# Nanobody variants against a lipoyl-binding domain-containing protein

The starting design was a nanobody that sat against its target, a lipoyl-binding domain-containing protein, using its framework as well as all three CDR loops. All structures and binding outcomes here were computed, and none was measured.

Target sequence: MTHLKKKDGLWILHNDKDFCMGLTKEMQDELGEVSFVSFPKIGQTIKAGEPFLEVEAEKAVSEFKSPVTGVVSSINEKAEKDPAALNTEDELDAWLLSFRQVDVEEFETL

Starting nanobody, numbered sequentially rather than by an antibody scheme: EVQLLESGGGEVQPGGSLRLSCAASGFTVSEKSMSWYRQAPGKQREWVSIIFTRGTTIYAESVKGRFTISRDNAKNTLYLQMSSLRAEDTAVYYCARFKPLSSDDDDPDFFYWGQGTLVTVKP

Modelled complex:
Amino acid sequence: MTHLKKKDGLWILHNDKDFCMGLTKEMQDELGEVSFVSFPKIGQTIKAGEPFLEVEAEKAVSEFKSPVTGVVSSINEKAEKDPAALNTEDELDAWLLSFRQVDVEEFETL
Amino acid sequence: EVQLLESGGGEVQPGGSLRLSCAASGFTVSEKSMSWYRQAPGKQREWVSIIFTRGTTIYAESVKGRFTISRDNAKNTLYLQMSSLRAEDTAVYYCARFKPLSSDDDDPDFFYWGQGTLVTVKP
């Protein structure tokens, strides 16, 4: 199993039941300067295929669907207050949130 | 040119503490997202903690509240302070810096890795 996957504009970094995800550099370039992000709440359960986050930016508005089922563990609070923080040189700095209690089998089918 | 040299591993009793260090060269640790990974015998390598360039930290649920990632920019060193250690924390711990992603899945996800430091928590 690889440590990192890319799907639908998201990079997904995983371990057994904990995942971190964020915007790929390609998605950042498609969006341009980010102006607003709608984050889910910490503790919220998100199901695979469910829209969980929307990004408004210079060139586009994108709605993201979760590739996995899990419980929101952390959000990028700096990006909540300053969305342009998602326009990054280091691709991992464009992290959005992490999940706990993730079904690894769902991740491996991506 | 990029090198990551871990140290601080060893044997410890349950409930004990260890501090792992990762001396970096070839880059400045504060300018890159850095992470600790671990690999238990017979298991896949998994991320444990990440510190982002802007200083935010996240942790795998299994270690949250017990482990603390930090860095010392003057020493160009990444740390993992481990407390309340349990047998399930026994693993080789790796310091990692991420590279640009690749679509080629034959390799690890283009990380610079240290050689690892073994942490053994006695039963």

The binder's Ser33 in CDR1 and Thr53 in CDR2 hydrogen-bonded to an acidic target patch, Asp90 and Asp93. Nearby, CDR2's Phe52 and Ile58 covered the target's hydrophobic Leu92, Trp95 and Cys20. Framework Trp47 lay along the target strand from Leu13 to Asn15, while CDR3 reached the target's N-terminal residues and Glu91.

## The flanks of CDR2 and CDR3

When I58T was introduced, predicted binding held steady. Ile58 had rested on the target's Cys20 and Trp95; threonine kept Trp95 and hydrogen-bonded to the target's Ser74 and Ser98. Polar contacts may have offset the lost packing. The parent sequence, meaning the best design so far, stayed unchanged.

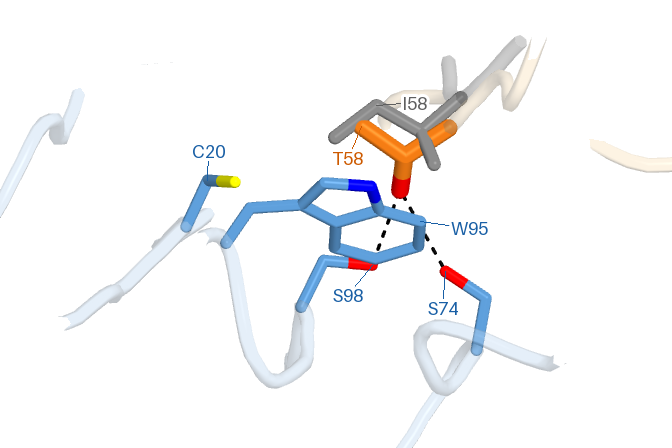
I58T, with the old side chain in gray, the new in orange, and target Cys20, Ser74, Trp95 and Ser98 in blue. Each close-up shows one of several predicted models, with close polar atoms joined by dashes; the text goes by what most predictions agree on, which may be fewer bonds.

D109R versus the parent sequence came out equivalent in predicted binding. Asp109 in CDR3 had touched the target's His3, whereas arginine found no lasting partner, suggesting that this contact mattered little.

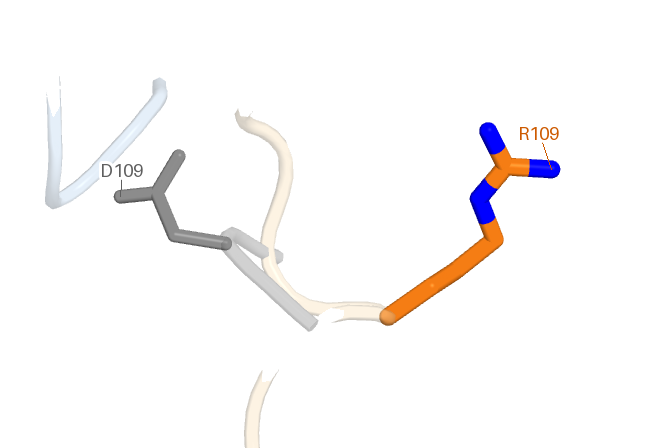
D109R, with the old binder laid onto the new pose and no target residue close enough to draw.

## CDR2 positions 52 and 54

Adding F52Y was predicted to make binding much weaker. Phe52 had lain against the target's Leu92 and Trp95, but the variant could not be placed reliably. A hydroxyl may be costly beside these nonpolar groups, though the uncertain structure could not confirm that.

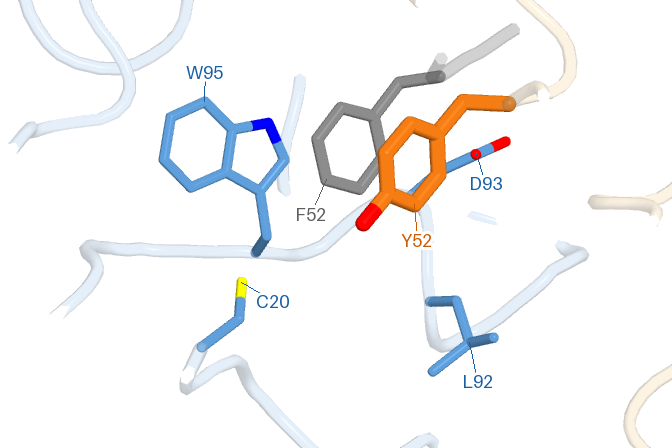
F52Y with target Cys20, Leu92, Asp93 and Trp95.

Modelled binding by the F52K variant trailed far behind the parent sequence, again without a dependable binding arrangement. Lysine presumably put a charge where the phenyl ring had covered hydrophobic surface.

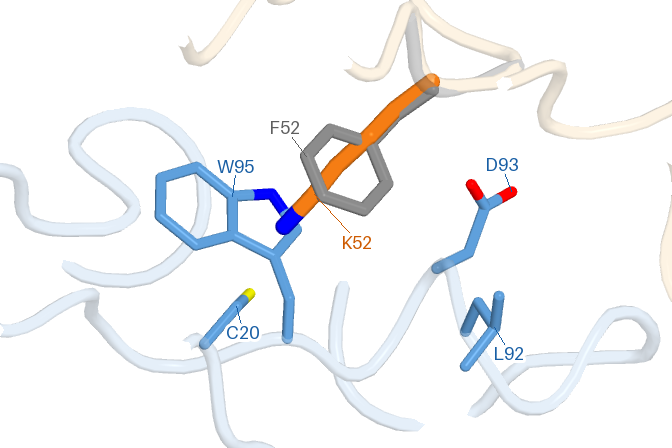
F52K laid onto the earlier design's pose, with target Leu92, Asp93 and Trp95.

The prediction for R54P was a large gain. Arg54 had made hydrogen bonds with the target's Lys78 and Ala85; proline simply leaned on Lys78. The binder's Phe98 and Phe111 also picked up the target's Glu91 and Leu13, respectively. A compact residue may have fitted better than a long, charged one beside a lysine. R54P entered the parent sequence.

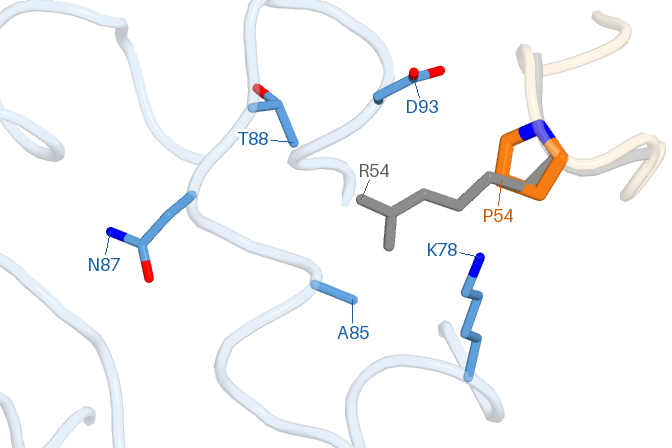
R54P with target Lys78, Ala85 and Asp93.

## CDR3 and the acidic patch

The L101H mutant was expected to bind much as the parent sequence did. In this background, CDR3's Leu101 only grazed the target's Lys6, and histidine did likewise, so there was probably little to lose.

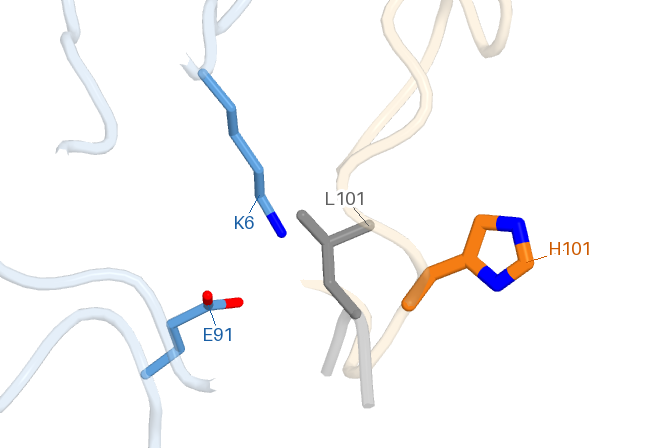
L101H with target Lys6 and Glu91.

Introducing T53H loosened predicted binding. Histidine kept the backbone hydrogen bond and packing with the target's Asp93 but lost threonine's side-chain bond to it, and the binder's Ser33 lost a bond to the target's Asp90. A small hydroxyl seemed better suited to these carboxylates than a ring.

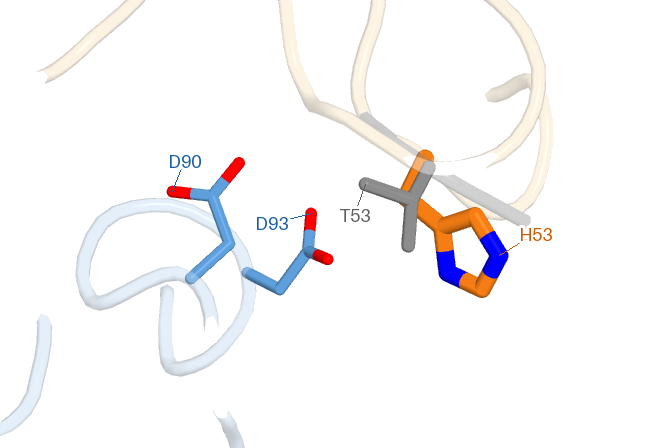
T53H with target Asp90 and Asp93.

P100G, set against the parent sequence, was computed to be stronger and was carried forward. Neither residue made sustained target contact, but the binder's neighbouring Leu101 gained the target's Leu4 and Trp11, while its Phe111 left the target's Leu13. Glycine's backbone freedom may have let CDR3 settle closer.

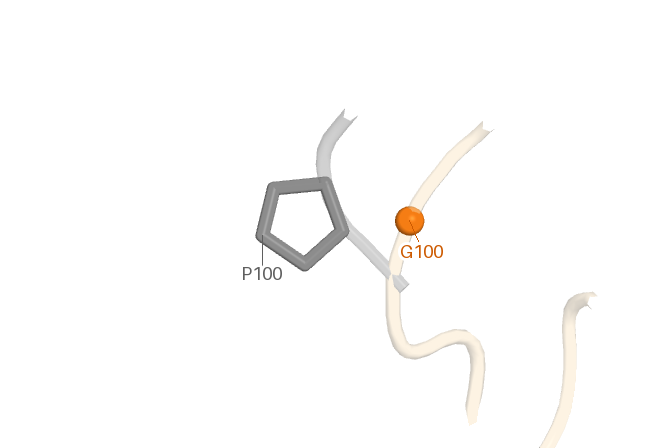
P100G, with no target residue close enough to draw.

## The surface around target Leu92 and Trp95

Adding F52T made no appreciable difference to predicted binding, and it was not kept. Threonine touched the target's Asp93 instead of Leu92 and Trp95. The binder's Thr56 and Trp47 gained the target's Trp95 and Cys20, respectively, which may have compensated for the missing ring.

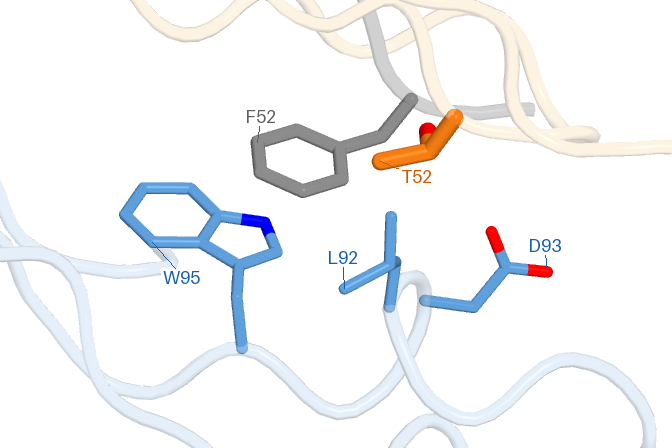
F52T with target Leu92, Asp93 and Trp95.

Computed binding by the F52I variant fell far short of the parent sequence. Where phenylalanine had covered the target's Leu92 and Trp95, isoleucine yielded no trustworthy placement. Hydrophobicity alone seemed insufficient, and the contacts did not explain why similarly branched threonine was tolerated.

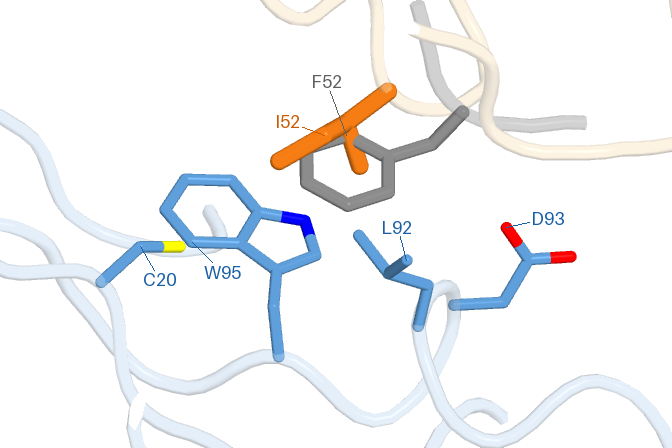
F52I with target Cys20, Leu92, Asp93 and Trp95.

## CDR3 along the target's N-terminus

The prediction for F110L was no change. Leucine preserved Phe110's contact with the target's Leu4 and added Thr2, suggesting that this nonpolar contact did not require an aromatic ring.

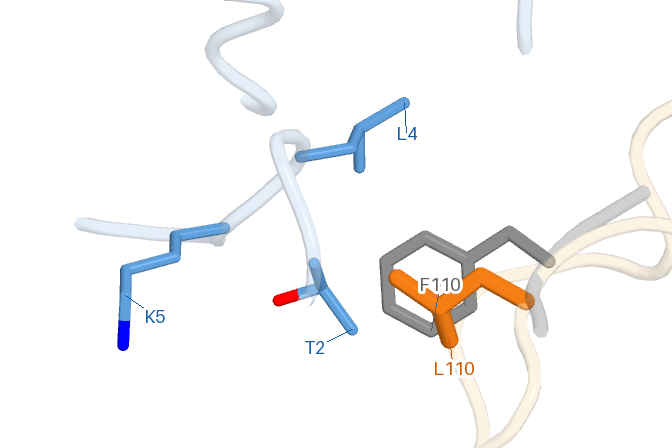
F110L with target Thr2, Leu4 and Lys5.

The L101E mutant was expected to bind about as well as the parent sequence. Glutamate gave up leucine's packing on the target's Leu4, Lys6, Trp11 and Glu91. Gains elsewhere, including a hydrogen bond from binder Lys64 to target Ser73, may have balanced the loss.

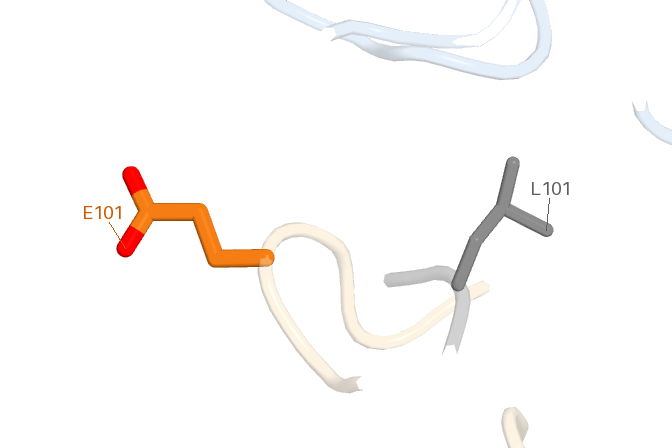
L101E, with the old binder laid onto the new pose and no target residue close enough to draw.

## CDR2 beside target Lys78 and Trp95

With P54G introduced, modelled binding stayed level. Glycine lost proline's contact with the target's Lys78 and only brushed Asp93. The earlier gain at this position therefore probably owed more to removing arginine than to proline's rigidity. Pro54 remained.

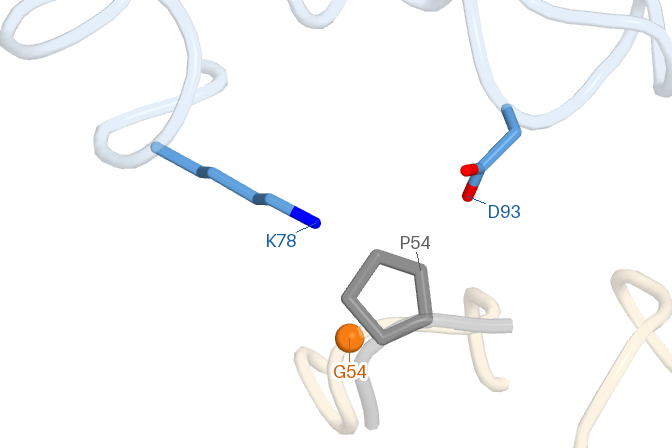
P54G with target Lys78 and Asp93.

F52Y versus the parent sequence, now carrying R54P and P100G, was again predicted to be far weaker. This time tyrosine sat on the target's Leu92 and Trp95 as phenylalanine had, and only binder Phe111's contact with Leu92 disappeared. That hardly explained so large a loss; burying the hydroxyl remained a possible cause.

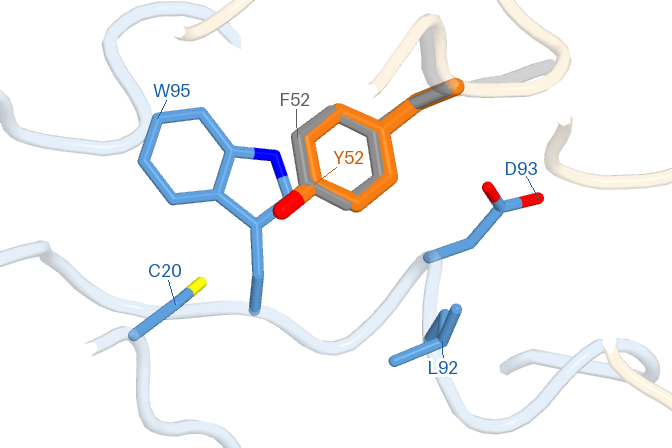
F52Y with target Cys20, Leu92, Asp93 and Trp95.

## CDR3 around target Lys6

Adding S103D left expected binding essentially unchanged. Ser103 had no stable partner, and aspartate formed a salt bridge with the target's Lys6. Such pairs often barely repay the cost of shedding water, which may have applied here.

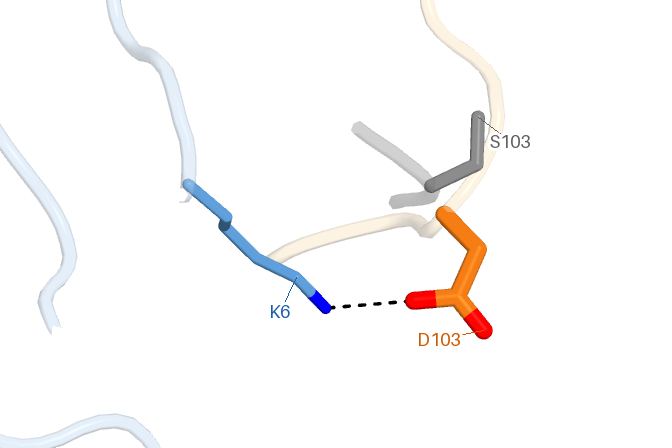
S103D with target Lys6.

Predicted binding by the L101W variant far surpassed that of the parent sequence, and the mutation was kept. Tryptophan retained leucine's contacts with the target's Leu4, Lys6, Trp11 and Glu91, added Lys5, and hydrogen-bonded to Glu91. The broad indole probably covered these strands more fully while offering its NH to the acidic residue.

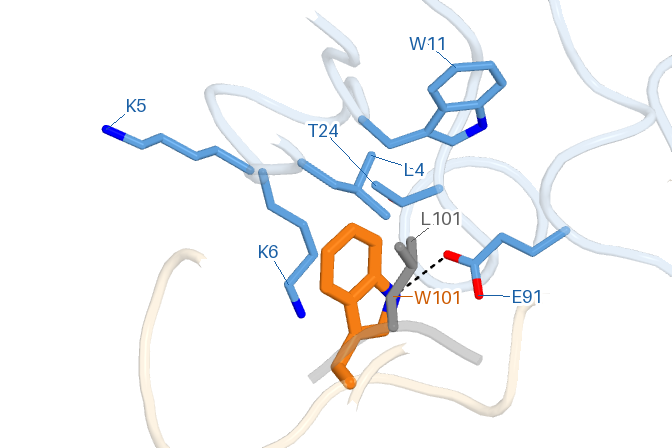
L101W with target Leu4, Lys5, Lys6, Trp11 and Glu91.

## CDR1 and CDR2 around the acidic patch

The computed result for S33W was a loss. Serine's hydrogen bonds to the target's Asp90 gave way to packing on Leu13 and Leu92. The binder's Phe52, Thr53 and Phe98 each lost packing, suggesting that the bulky ring displaced them.

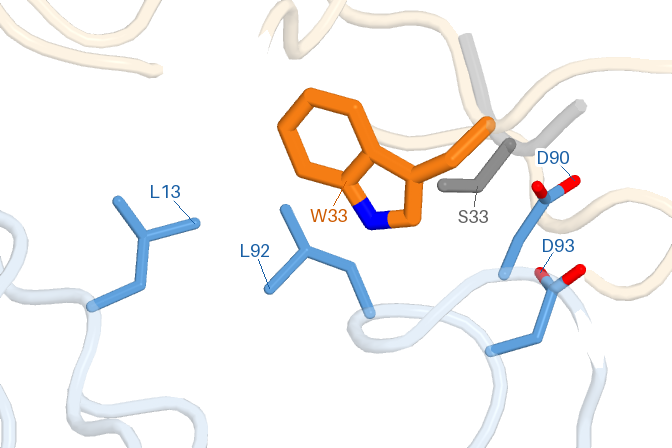
S33W with target Leu13, Asp90, Leu92 and Asp93.

The P54W mutant was expected to bind less avidly than the parent sequence. Tryptophan met the target's Lys78 just as proline had, so the contacts offered no clear cause, although the result fitted a preference for small residues here.

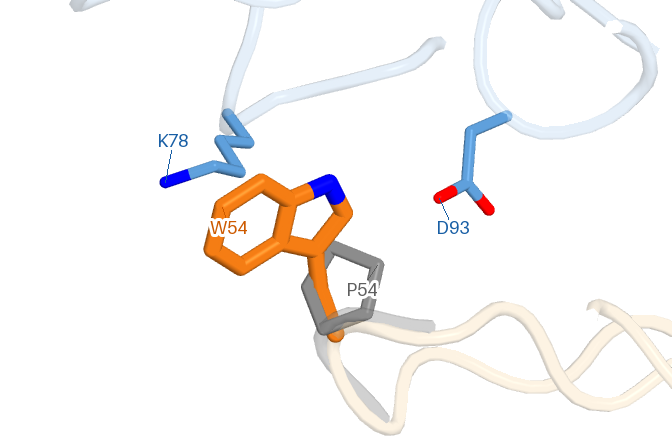
P54W with target Lys78 and Asp93.

Introducing S33I made predicted binding much looser. Isoleucine pressed against the target's Asp90, Leu92 and Asp93 without serine's hydrogen bonds, and the binder's Thr53 and Phe98 lost packing. A nonpolar group probably shielded the carboxylates from water while giving them no partner.

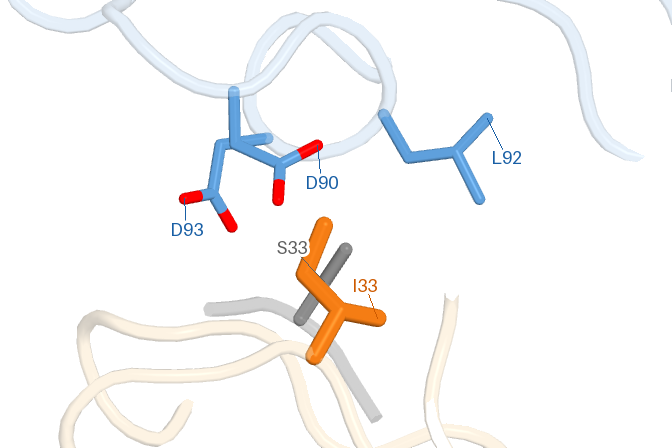
S33I with target Asp90, Leu92 and Asp93.

## The whole interface

The best design carried R54P, P100G and L101W, and was predicted to bind far better than the start.

Final sequence: EVQLLESGGGEVQPGGSLRLSCAASGFTVSEKSMSWYRQAPGKQREWVSIIFTPGTTIYAESVKGRFTISRDNAKNTLYLQMSSLRAEDTAVYYCARFKGWSSDDDDPDFFYWGQGTLVTVKP

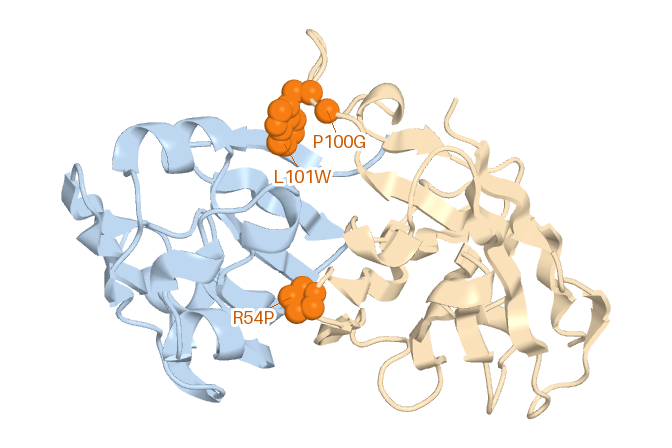
The final complex, with the target in pale blue, the binder in pale orange and the mutated side chains as orange spheres.

The predictions favored small hydroxyl residues at binder positions 33 and 53, facing the target's Asp90 and Asp93, and a compact proline or glycine at 54. In CDR3 they favored glycine at 100 and tryptophan at 101, spanning the target's N-terminal strand, Trp11 and Glu91. Phenylalanine at binder position 52 suited the target's Leu92 and Trp95, with threonine the only tolerated replacement among those tried. Framework Trp47 stayed on the target's Leu13 and Asn15, but was never varied.

The predictions argued against tyrosine, lysine or isoleucine at binder position 52, large hydrophobic residues at 33, histidine at 53, and arginine or tryptophan at 54. Charge changes in CDR3 brought no predicted benefit, even when they created a salt bridge.